# A minibinder against an ABM domain-containing protein

A lone phenylalanine sits in a loop amid the acidic side chains of this site. The target is an ABM domain-containing protein from Candidatus Nanohaloarchaea, and the binder has 88 residues.

Target sequence: MTDVKLSYCEVKPGKAEKLRSWYRELQQRSDEVEESLKHEKMFTETAFIQEYRDDKFLFVYMESEDINEAEEAGNEEKFDIDEEHHEVLNNCLTGDWSTLEAIGHMTSPER

Starting binder: SKEELNGKLERKKERMIKNGSPPDVAAEFVDLKRRIEETAEEKPDLEGVLKLQSRLLALVKENFDNPAYPKLLRANFKIVIKRVLEKQ

Modelled complex:
Amino acid sequence: MTDVKLSYCEVKPGKAEKLRSWYRELQQRSDEVEESLKHEKMFTETAFIQEYRDDKFLFVYMESEDINEAEEAGNEEKFDIDEEHHEVLNNCLTGDWSTLEAIGHMTSPER
Amino acid sequence: SKEELNGKLERKKERMIKNGSPPDVAAEFVDLKRRIEETAEEKPDLEGVLKLQSRLLALVKENFDNPAYPKLLRANFKIVIKRVLEKQ
Repeated sequence: MTDVKLSYCEVKPGKAEKLRSWYRELQQRSDEVEESLKHEKMFTETAFIQEYRDDKFLFVYMESEDINEAEEAGNEEKFDIDEEHHEVLNNCLTGDWSTLEAIGHMTSPER
Repeated sequence: SKEELNGKLERKKERMIKNGSPPDVAAEFVDLKRRIEETAEEKPDLEGVLKLQSRLLALVKENFDNPAYPKLLRANFKIVIKRVLEKQ
């Protein structure tokens, strides 16, 4: 059974483009990202930037069999890319994360 | 392996300096990380690991202003402590 989580954190002033650039780099380093996701047993991770008035927020959507276990595995920082990712997030975000209430999750068996 | 750990830590130090950390802070950070891993792996010593982890947490709190970083570090600490306890 798939577990899901949507969390968000405010982006520090002037740091949104650094976040965008980092996520573009992650797309190009796909083999390393896949190895990290496989180790964590994280099925997918999708990031969004939303602007709201003068503020910008990073939203991160995750799917796993167990999100808490997947996040714990990521905190090991087994691969360099894990450390790099946390370094970028810590530099660009305020660090006060919030998690949204999941009220429904529907998936096709054809995916 | 010891070579893999040392390489990873050297790259970490280089990134910290590139990102604006004072070189002495970056050097101390990776030295403490190295000593934690060696103490946990070679001859597990829970008291020694806890002392080193406390020093590393203090270094991070003094030199970084993002509350997510101490939280990440504490979560990593629990993983290391579990490894030490499982070896005893």

Binder helix 1 faces that phenylalanine, Phe79, and the target's nearby Asp80, Glu83 and Glu87. Binder helix 4 and the preceding loop lie against target Asn75, His86 and Asn90. Nothing was measured in a lab: a prediction model supplies every structure, and its assessment of the interface decides each outcome. Each round mutates the running best, initially the starting binder.

## The two contact helices

Q: What does Arg11Ala/Arg15Tyr do in helix 1?

A: It is predicted to be severely damaging. Binder Arg11 forms a salt bridge with target Asp80, and Arg15 with target Glu83 and Glu87. Neither replacement is charged, which may explain why no reliable complex emerges.

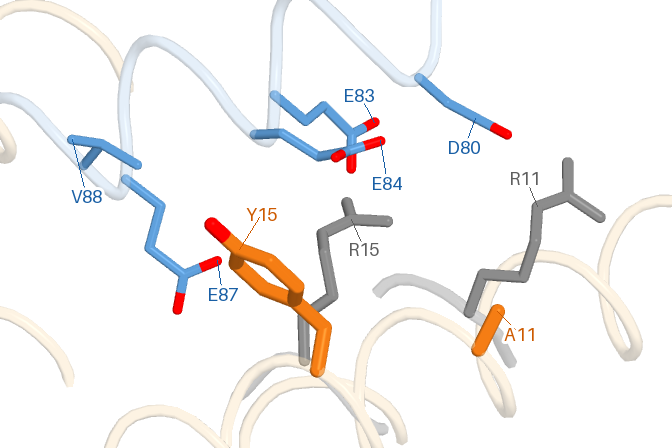
Arg11Ala/Arg15Tyr, with old side chains gray, new ones orange, and target residues including Asp80, Glu83 and Glu87 blue. Here and below, any dashes link polar atoms that lie close in one sampled model; the text counts only contacts that most of the models share.

Q: How does Ile79Lys fare in helix 4?

A: The predicted effect is negative. Isoleucine rests against target Glu72 and Glu76, while lysine forms a salt bridge with Glu76 but leaves Glu72. The new charge pair apparently does not make up for isoleucine's nonpolar packing.

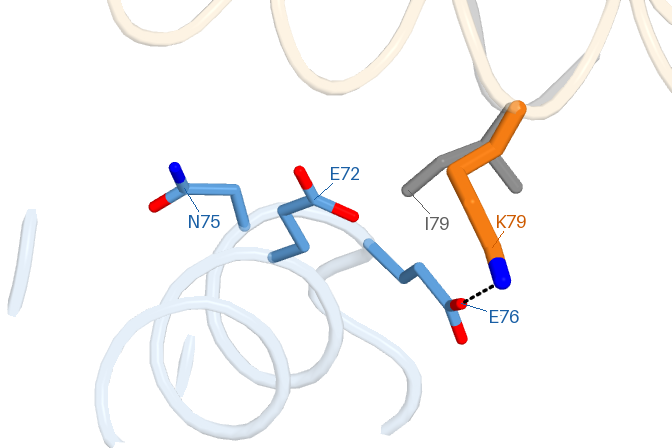
Ile79Lys beside target Glu72, Asn75 and Glu76.

Q: What follows from Lys8Ile in helix 1?

A: The variant is a far poorer predicted binder. Lysine lies against target Phe79, hydrogen-bonds to the Glu77 backbone and pairs with Glu83. Isoleucine can make neither polar interaction, and the binder's placement becomes uncertain.

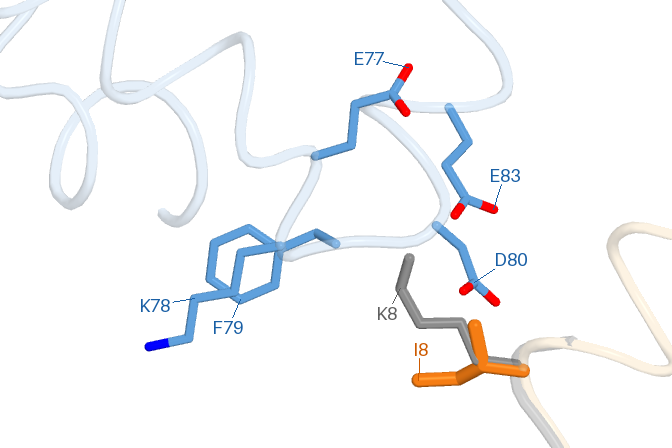
Lys8Ile overlaid on the earlier pose, near target Glu77, Phe79 and Glu83.

Q: What about Lys8Thr/Arg11Met?

A: It is computed to be highly unfavorable, with no dependable binding mode. Threonine is probably too short to replace lysine between target Glu77 and Glu83, and neutral methionine cannot keep the salt bridge to target Asp80.

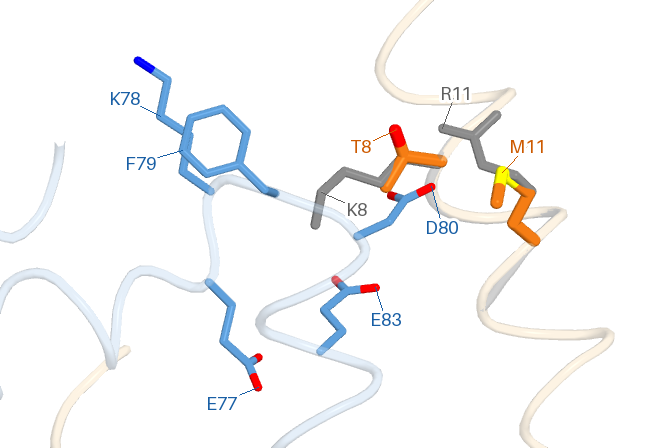
Lys8Thr/Arg11Met overlaid on the earlier pose, near target Phe79, Asp80 and Glu83.

## Helix 1 and the loop region

Q: How does Lys12Leu/Asn66Leu, spanning helix 1 and the loop, compare?

A: The predicted effect is strongly negative. Binder Lys12 pairs with target Glu87, and Asn66 hydrogen-bonds to the target backbone at Asn90 and Leu93. Leucine side chains can do neither, and no convincing complex forms. Either loss could be responsible.

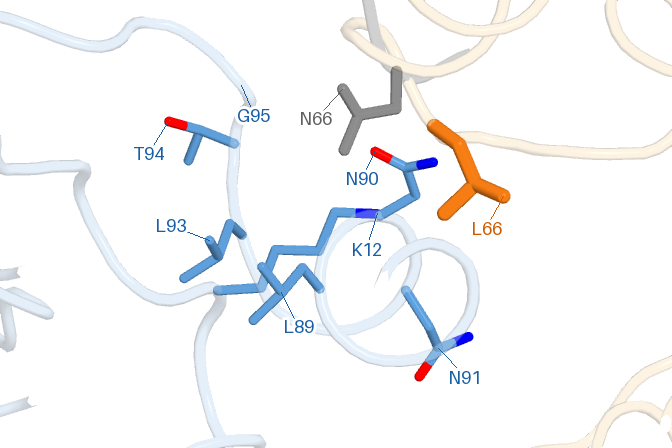
Asn66Leu beside target Asn90 and Leu93.

Q: What happens with Arg15Asp/Leu72Met, one mutation on each contact helix?

A: The pair is predicted to be very damaging. Aspartate likely repels target Glu83 and Glu87, arginine's former partners, while methionine replaces a leucine resting on target Asn75 and His86. The new contacts cannot be reliably modelled.

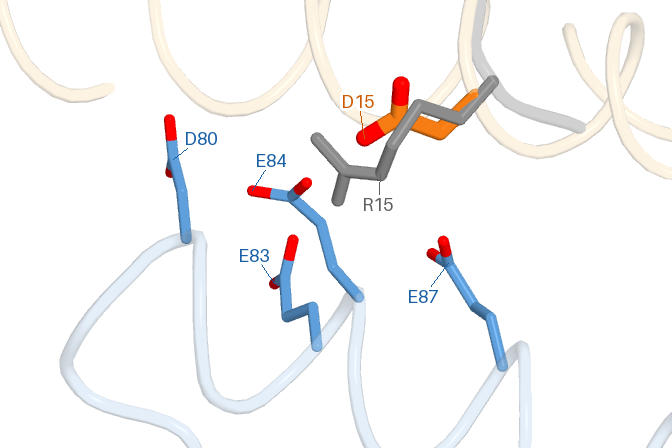
Arg15Asp overlaid on the earlier pose, near target Glu83, Glu84 and Glu87.

Q: And Arg15Ala alone?

A: It is computed to be unfavorable. Alanine loses the salt bridges and only grazes target Glu87. Binder Met16 and Asn19 now lean on Glu87, and Asn19 hydrogen-bonds to target Lys18, but binder Lys8, Lys12 and Ile79 each lose some packing. Arginine may help hold the wider interface in register.

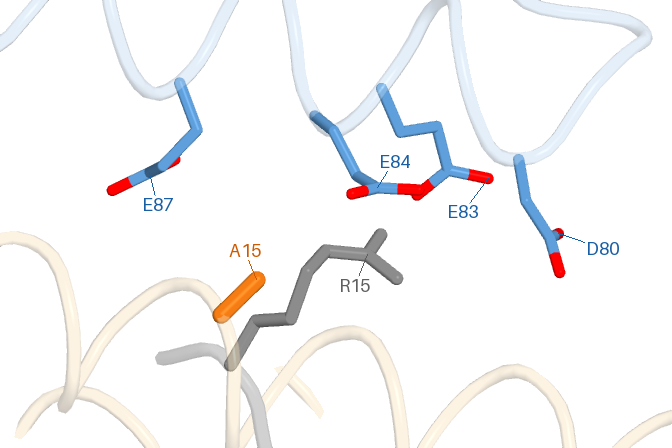
Arg15Ala facing target Glu83, Glu84 and Glu87.

Q: What does Lys12Arg/Ala68Gly do across helices 1 and 4?

A: It is predicted to be advantageous and becomes the running best. Arginine keeps lysine's salt bridge to target Glu87, and its broad charged tip also reaches Glu77 and Glu83. Binder position 68 only brushes the target, before and after. The added bridges could explain the gain, but neither mutation is tested alone.

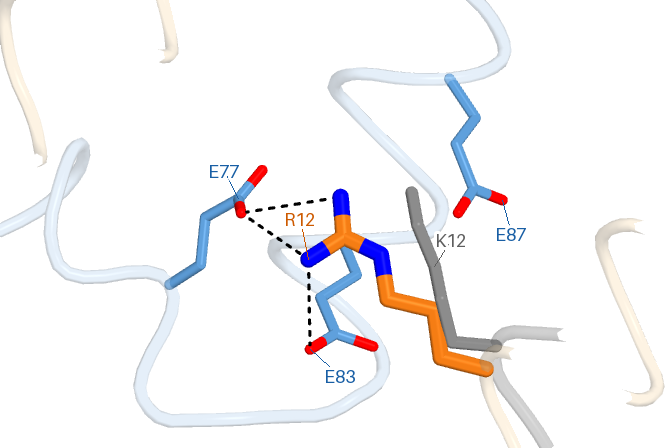
Lys12Arg among target Glu77, Glu83 and Glu87.

## Binder Leu72 and the basic face of helix 1

Q: How does Leu72Lys fare in helix 4?

A: This is a poorer predicted binder. Lysine still touches target His86 and trades leucine's packing on Asn75 for a hydrogen bond. Binder Asp65 gains a backbone hydrogen bond to target Lys12, but binder Lys8 loses target Lys78, and binder Asn76 loses its bond to target Glu76. Leucine may seat the helix better.

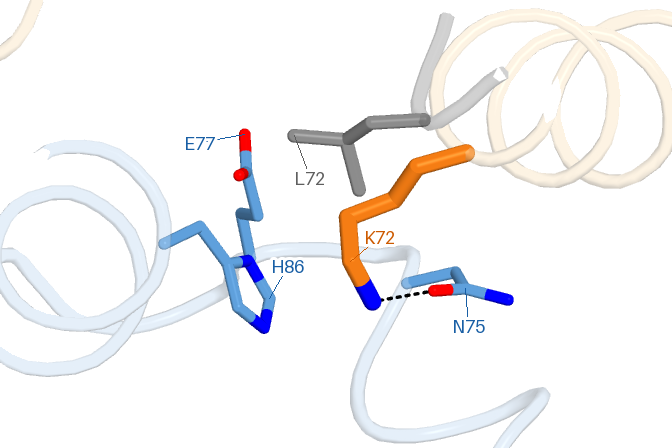
Leu72Lys beside target Asn75, Glu77 and His86.

Q: What is the effect of Lys8Met?

A: The predicted effect is sharply negative, leaving no trustworthy placement. Methionine resembles the lysine stem that lies along target Lys78 and Phe79, but lacks the amine that engages Glu77 and Glu83. Shape alone seems insufficient.

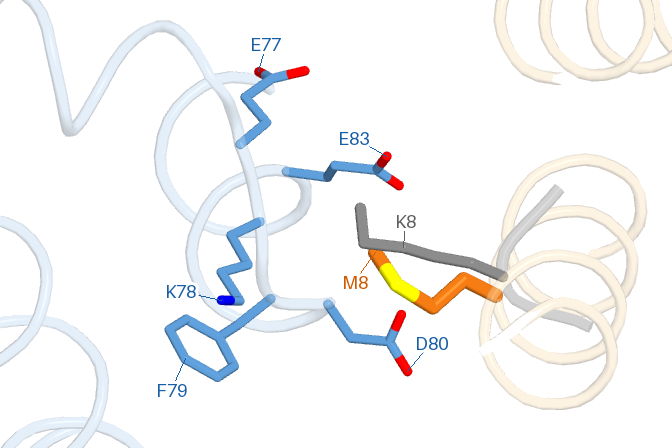
Lys8Met near target Glu77, Lys78, Phe79 and Glu83.

Q: What comes of Tyr69His/Leu72Asp in helix 4?

A: It is predicted to be damaging. Histidine preserves tyrosine's contact with target Asn90, whereas aspartate leaves target Asn75 and scarcely reaches His86. Lost packing and extra negative charge near an acidic surface are plausible causes, though histidine may contribute.

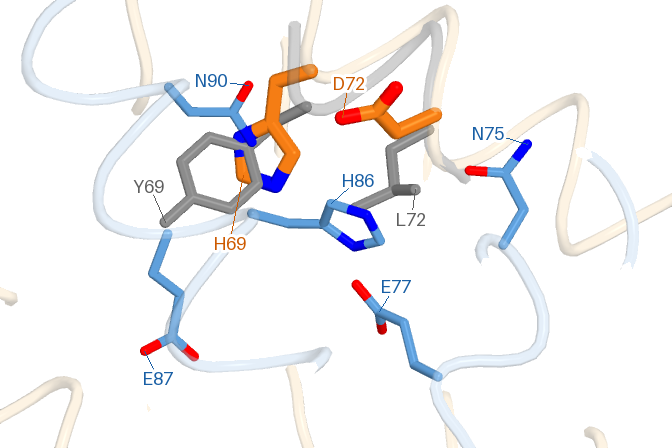
Tyr69His/Leu72Asp near target Asn75, His86 and Asn90.

Q: How does Lys8Glu/Leu72Phe compare?

A: It is a much poorer predicted binder, with no settled pose. Glutamate would put like charges together at target Glu83, and phenylalanine adds bulk where leucine meets target Asn75 and His86. Given the other position 8 results, losing lysine could suffice.

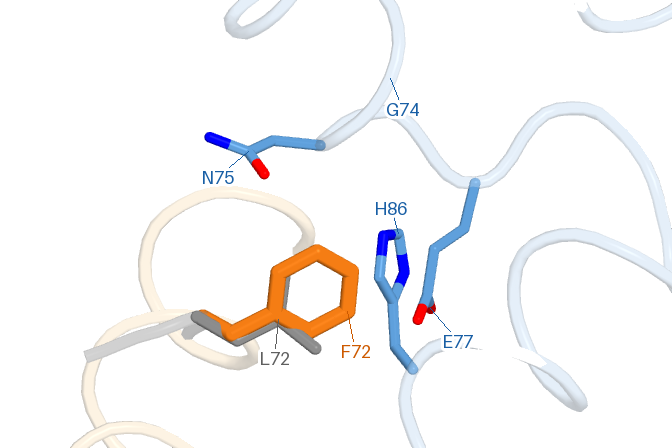
Leu72Phe beside target Gly74, Asn75 and His86.

Q: What does Lys8Tyr do?

A: It is computed to be strongly unfavorable. A ring could in principle stack on target Phe79, but no credible complex appears, probably because lysine's charge pairing with Glu83 is gone.

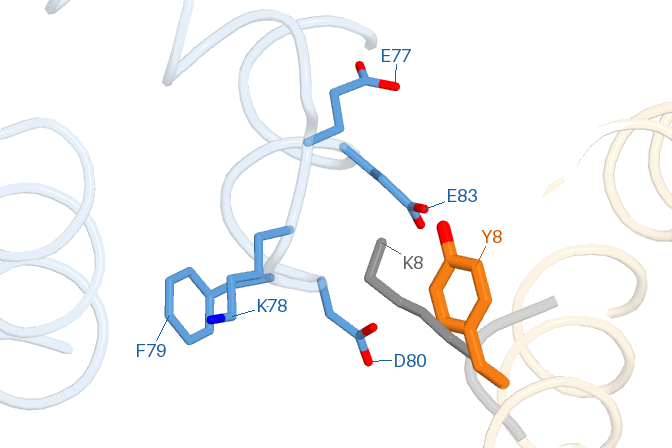
Lys8Tyr overlaid on the earlier pose, near target Phe79 and Glu83.

Q: What about Arg11Glu/Arg15Trp?

A: The predicted effect is large and negative. Glutamate would face target Asp80 with a like charge, and tryptophan cannot replace the salt bridges to target Glu83 and Glu87. The resulting arrangement is too uncertain to read.

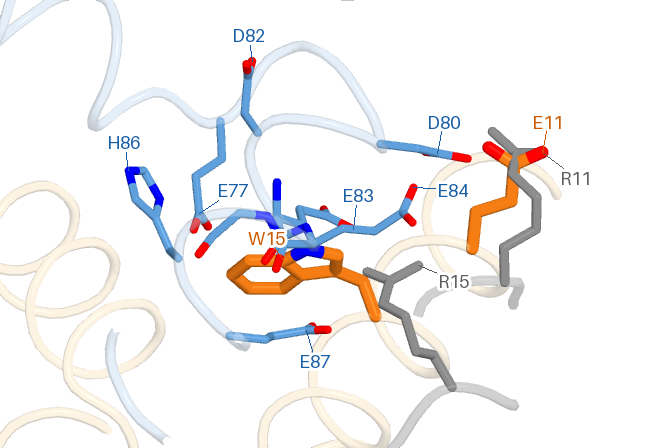
Arg11Glu/Arg15Trp overlaid on the earlier pose, near target Asp80, Glu83 and Glu87.

Q: How does Lys8Tyr/Arg12Leu turn out?

A: It is predicted to be severely damaging, with no reliable docking. Both original side chains pair with target Glu83, and neither replacement can. Lys8Tyr is already very costly alone, so leucine's share is unclear.

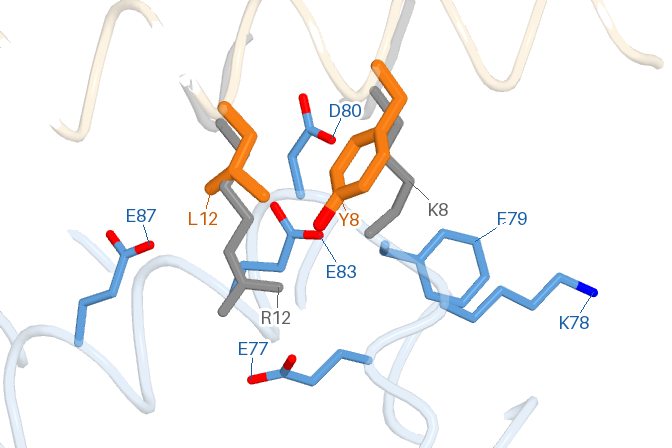
Lys8Tyr/Arg12Leu overlaid on the earlier pose, near target Glu77, Phe79, Glu83 and Glu87.

Q: What follows from Arg12His/Leu72Val?

A: A far poorer predicted binder results, its position unresolved. Shorter, mostly neutral histidine is unlikely to keep arginine's bridges to target Glu77, Glu83 and Glu87. Valine also has less reach than leucine toward target Asn75 and His86.

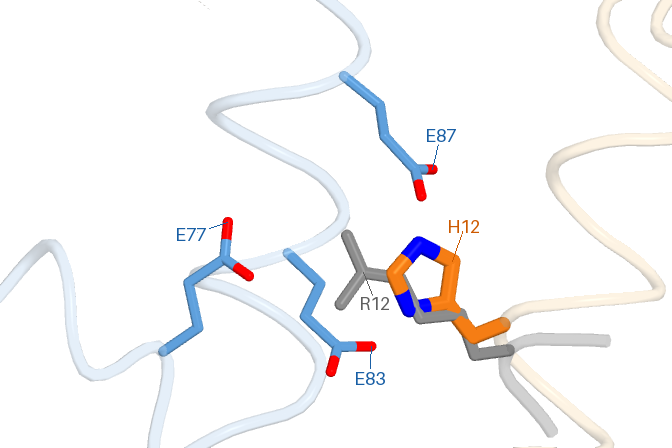
Arg12His among target Glu77, Glu83 and Glu87.

## Along the target from Asn75 to Asn90

Q: What happens with Asn76Gln in helix 4?

A: It is computed to be favorable and joins the running best. Asparagine hydrogen-bonds to the target backbone at Asn75 and Glu76. Glutamine keeps the Asn75 bond and exchanges the other for one to target Glu77, presumably helped by its extra length.

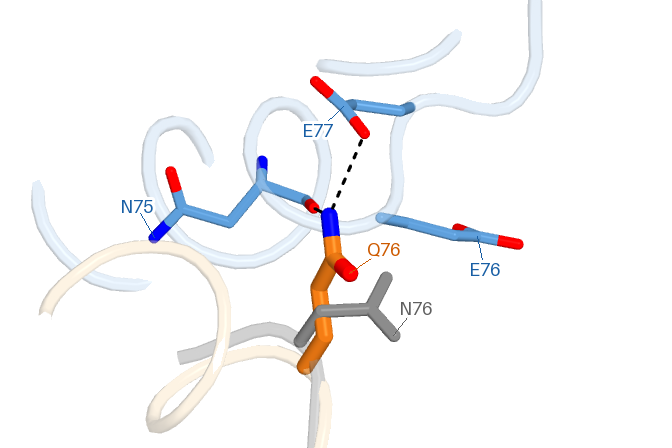
Asn76Gln beside target Asn75, Glu76 and Glu77.

Q: How does Arg15His/Tyr69His fare?

A: The pair is predicted to be highly damaging. The histidines preserve packing, His15 on target Glu84 and Glu87 and His69 on target Asn90, but position 15's salt bridges vanish. Binder Arg12 also loses its bridge to target Glu87, and binder Lys8 leaves target Phe79. New polar contacts from binder Lys8, Asn19 and Asp65 apparently cannot compensate.

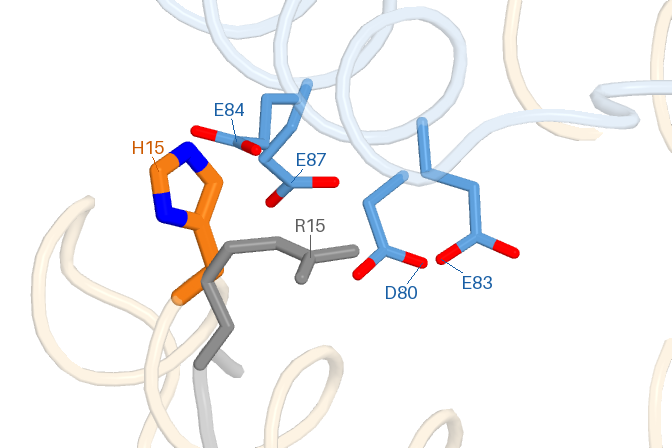
Arg15His facing target Glu83, Glu84 and Glu87.

Q: What does Arg12Lys/Asn66Ser do in helix 1 and the loop?

A: The predicted effect is positive, and both mutations are kept. The restored lysine pairs only with target Glu87. Serine retains the backbone bond to target Asn90 but drops the one to Leu93, while binder Leu72 gains contact with target Glu77. These contacts do not readily explain the gain.

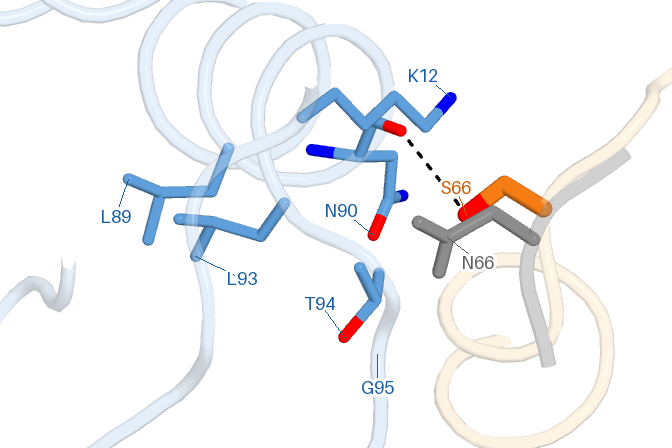
Asn66Ser beside target Asn90 and Leu93.

## The whole interface

The overall best carries Asn66Ser/Ala68Gly/Asn76Gln, with position 12 back at lysine, and is a far better predicted binder than the start.

Final binder: SKEELNGKLERKKERMIKNGSPPDVAAEFVDLKRRIEETAEEKPDLEGVLKLQSRLLALVKENFDSPGYPKLLRAQFKIVIKRVLEKQ

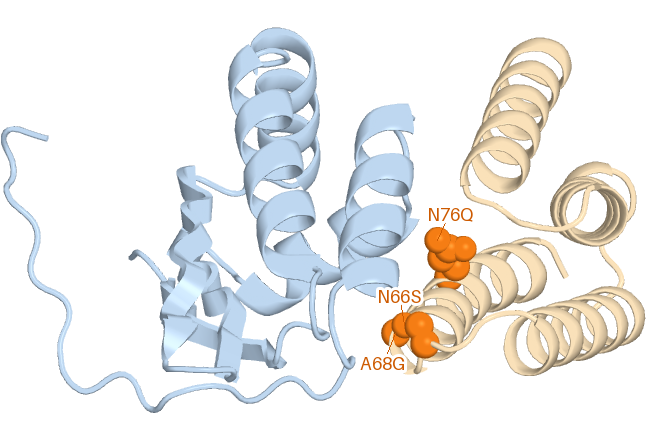
The final complex, with the target pale blue, the binder pale orange and side chains that differ from the start as orange spheres.

The predictions favor a positively charged helix 1 against this acidic target. Binder Lys8 lays its stem on target Phe79 while engaging Glu77 and Glu83, and every replacement tried is very costly. Arg15 suits target Glu83 and Glu87, and position 12 accepts lysine or arginine. Arg11 complements target Asp80, although it is only ever mutated alongside another position.

On helix 4 and its loop, the predictions favor nonpolar packing from binder Leu72 and Ile79, with neutral hydrogen bonding from Gln76. Ser66 and Gly68 fit too, though each arrives with a partner mutation. They argue against neutral or acidic replacements on helix 1's basic face, and against charges at binder positions 72 and 79, even where these add a hydrogen bond or salt bridge.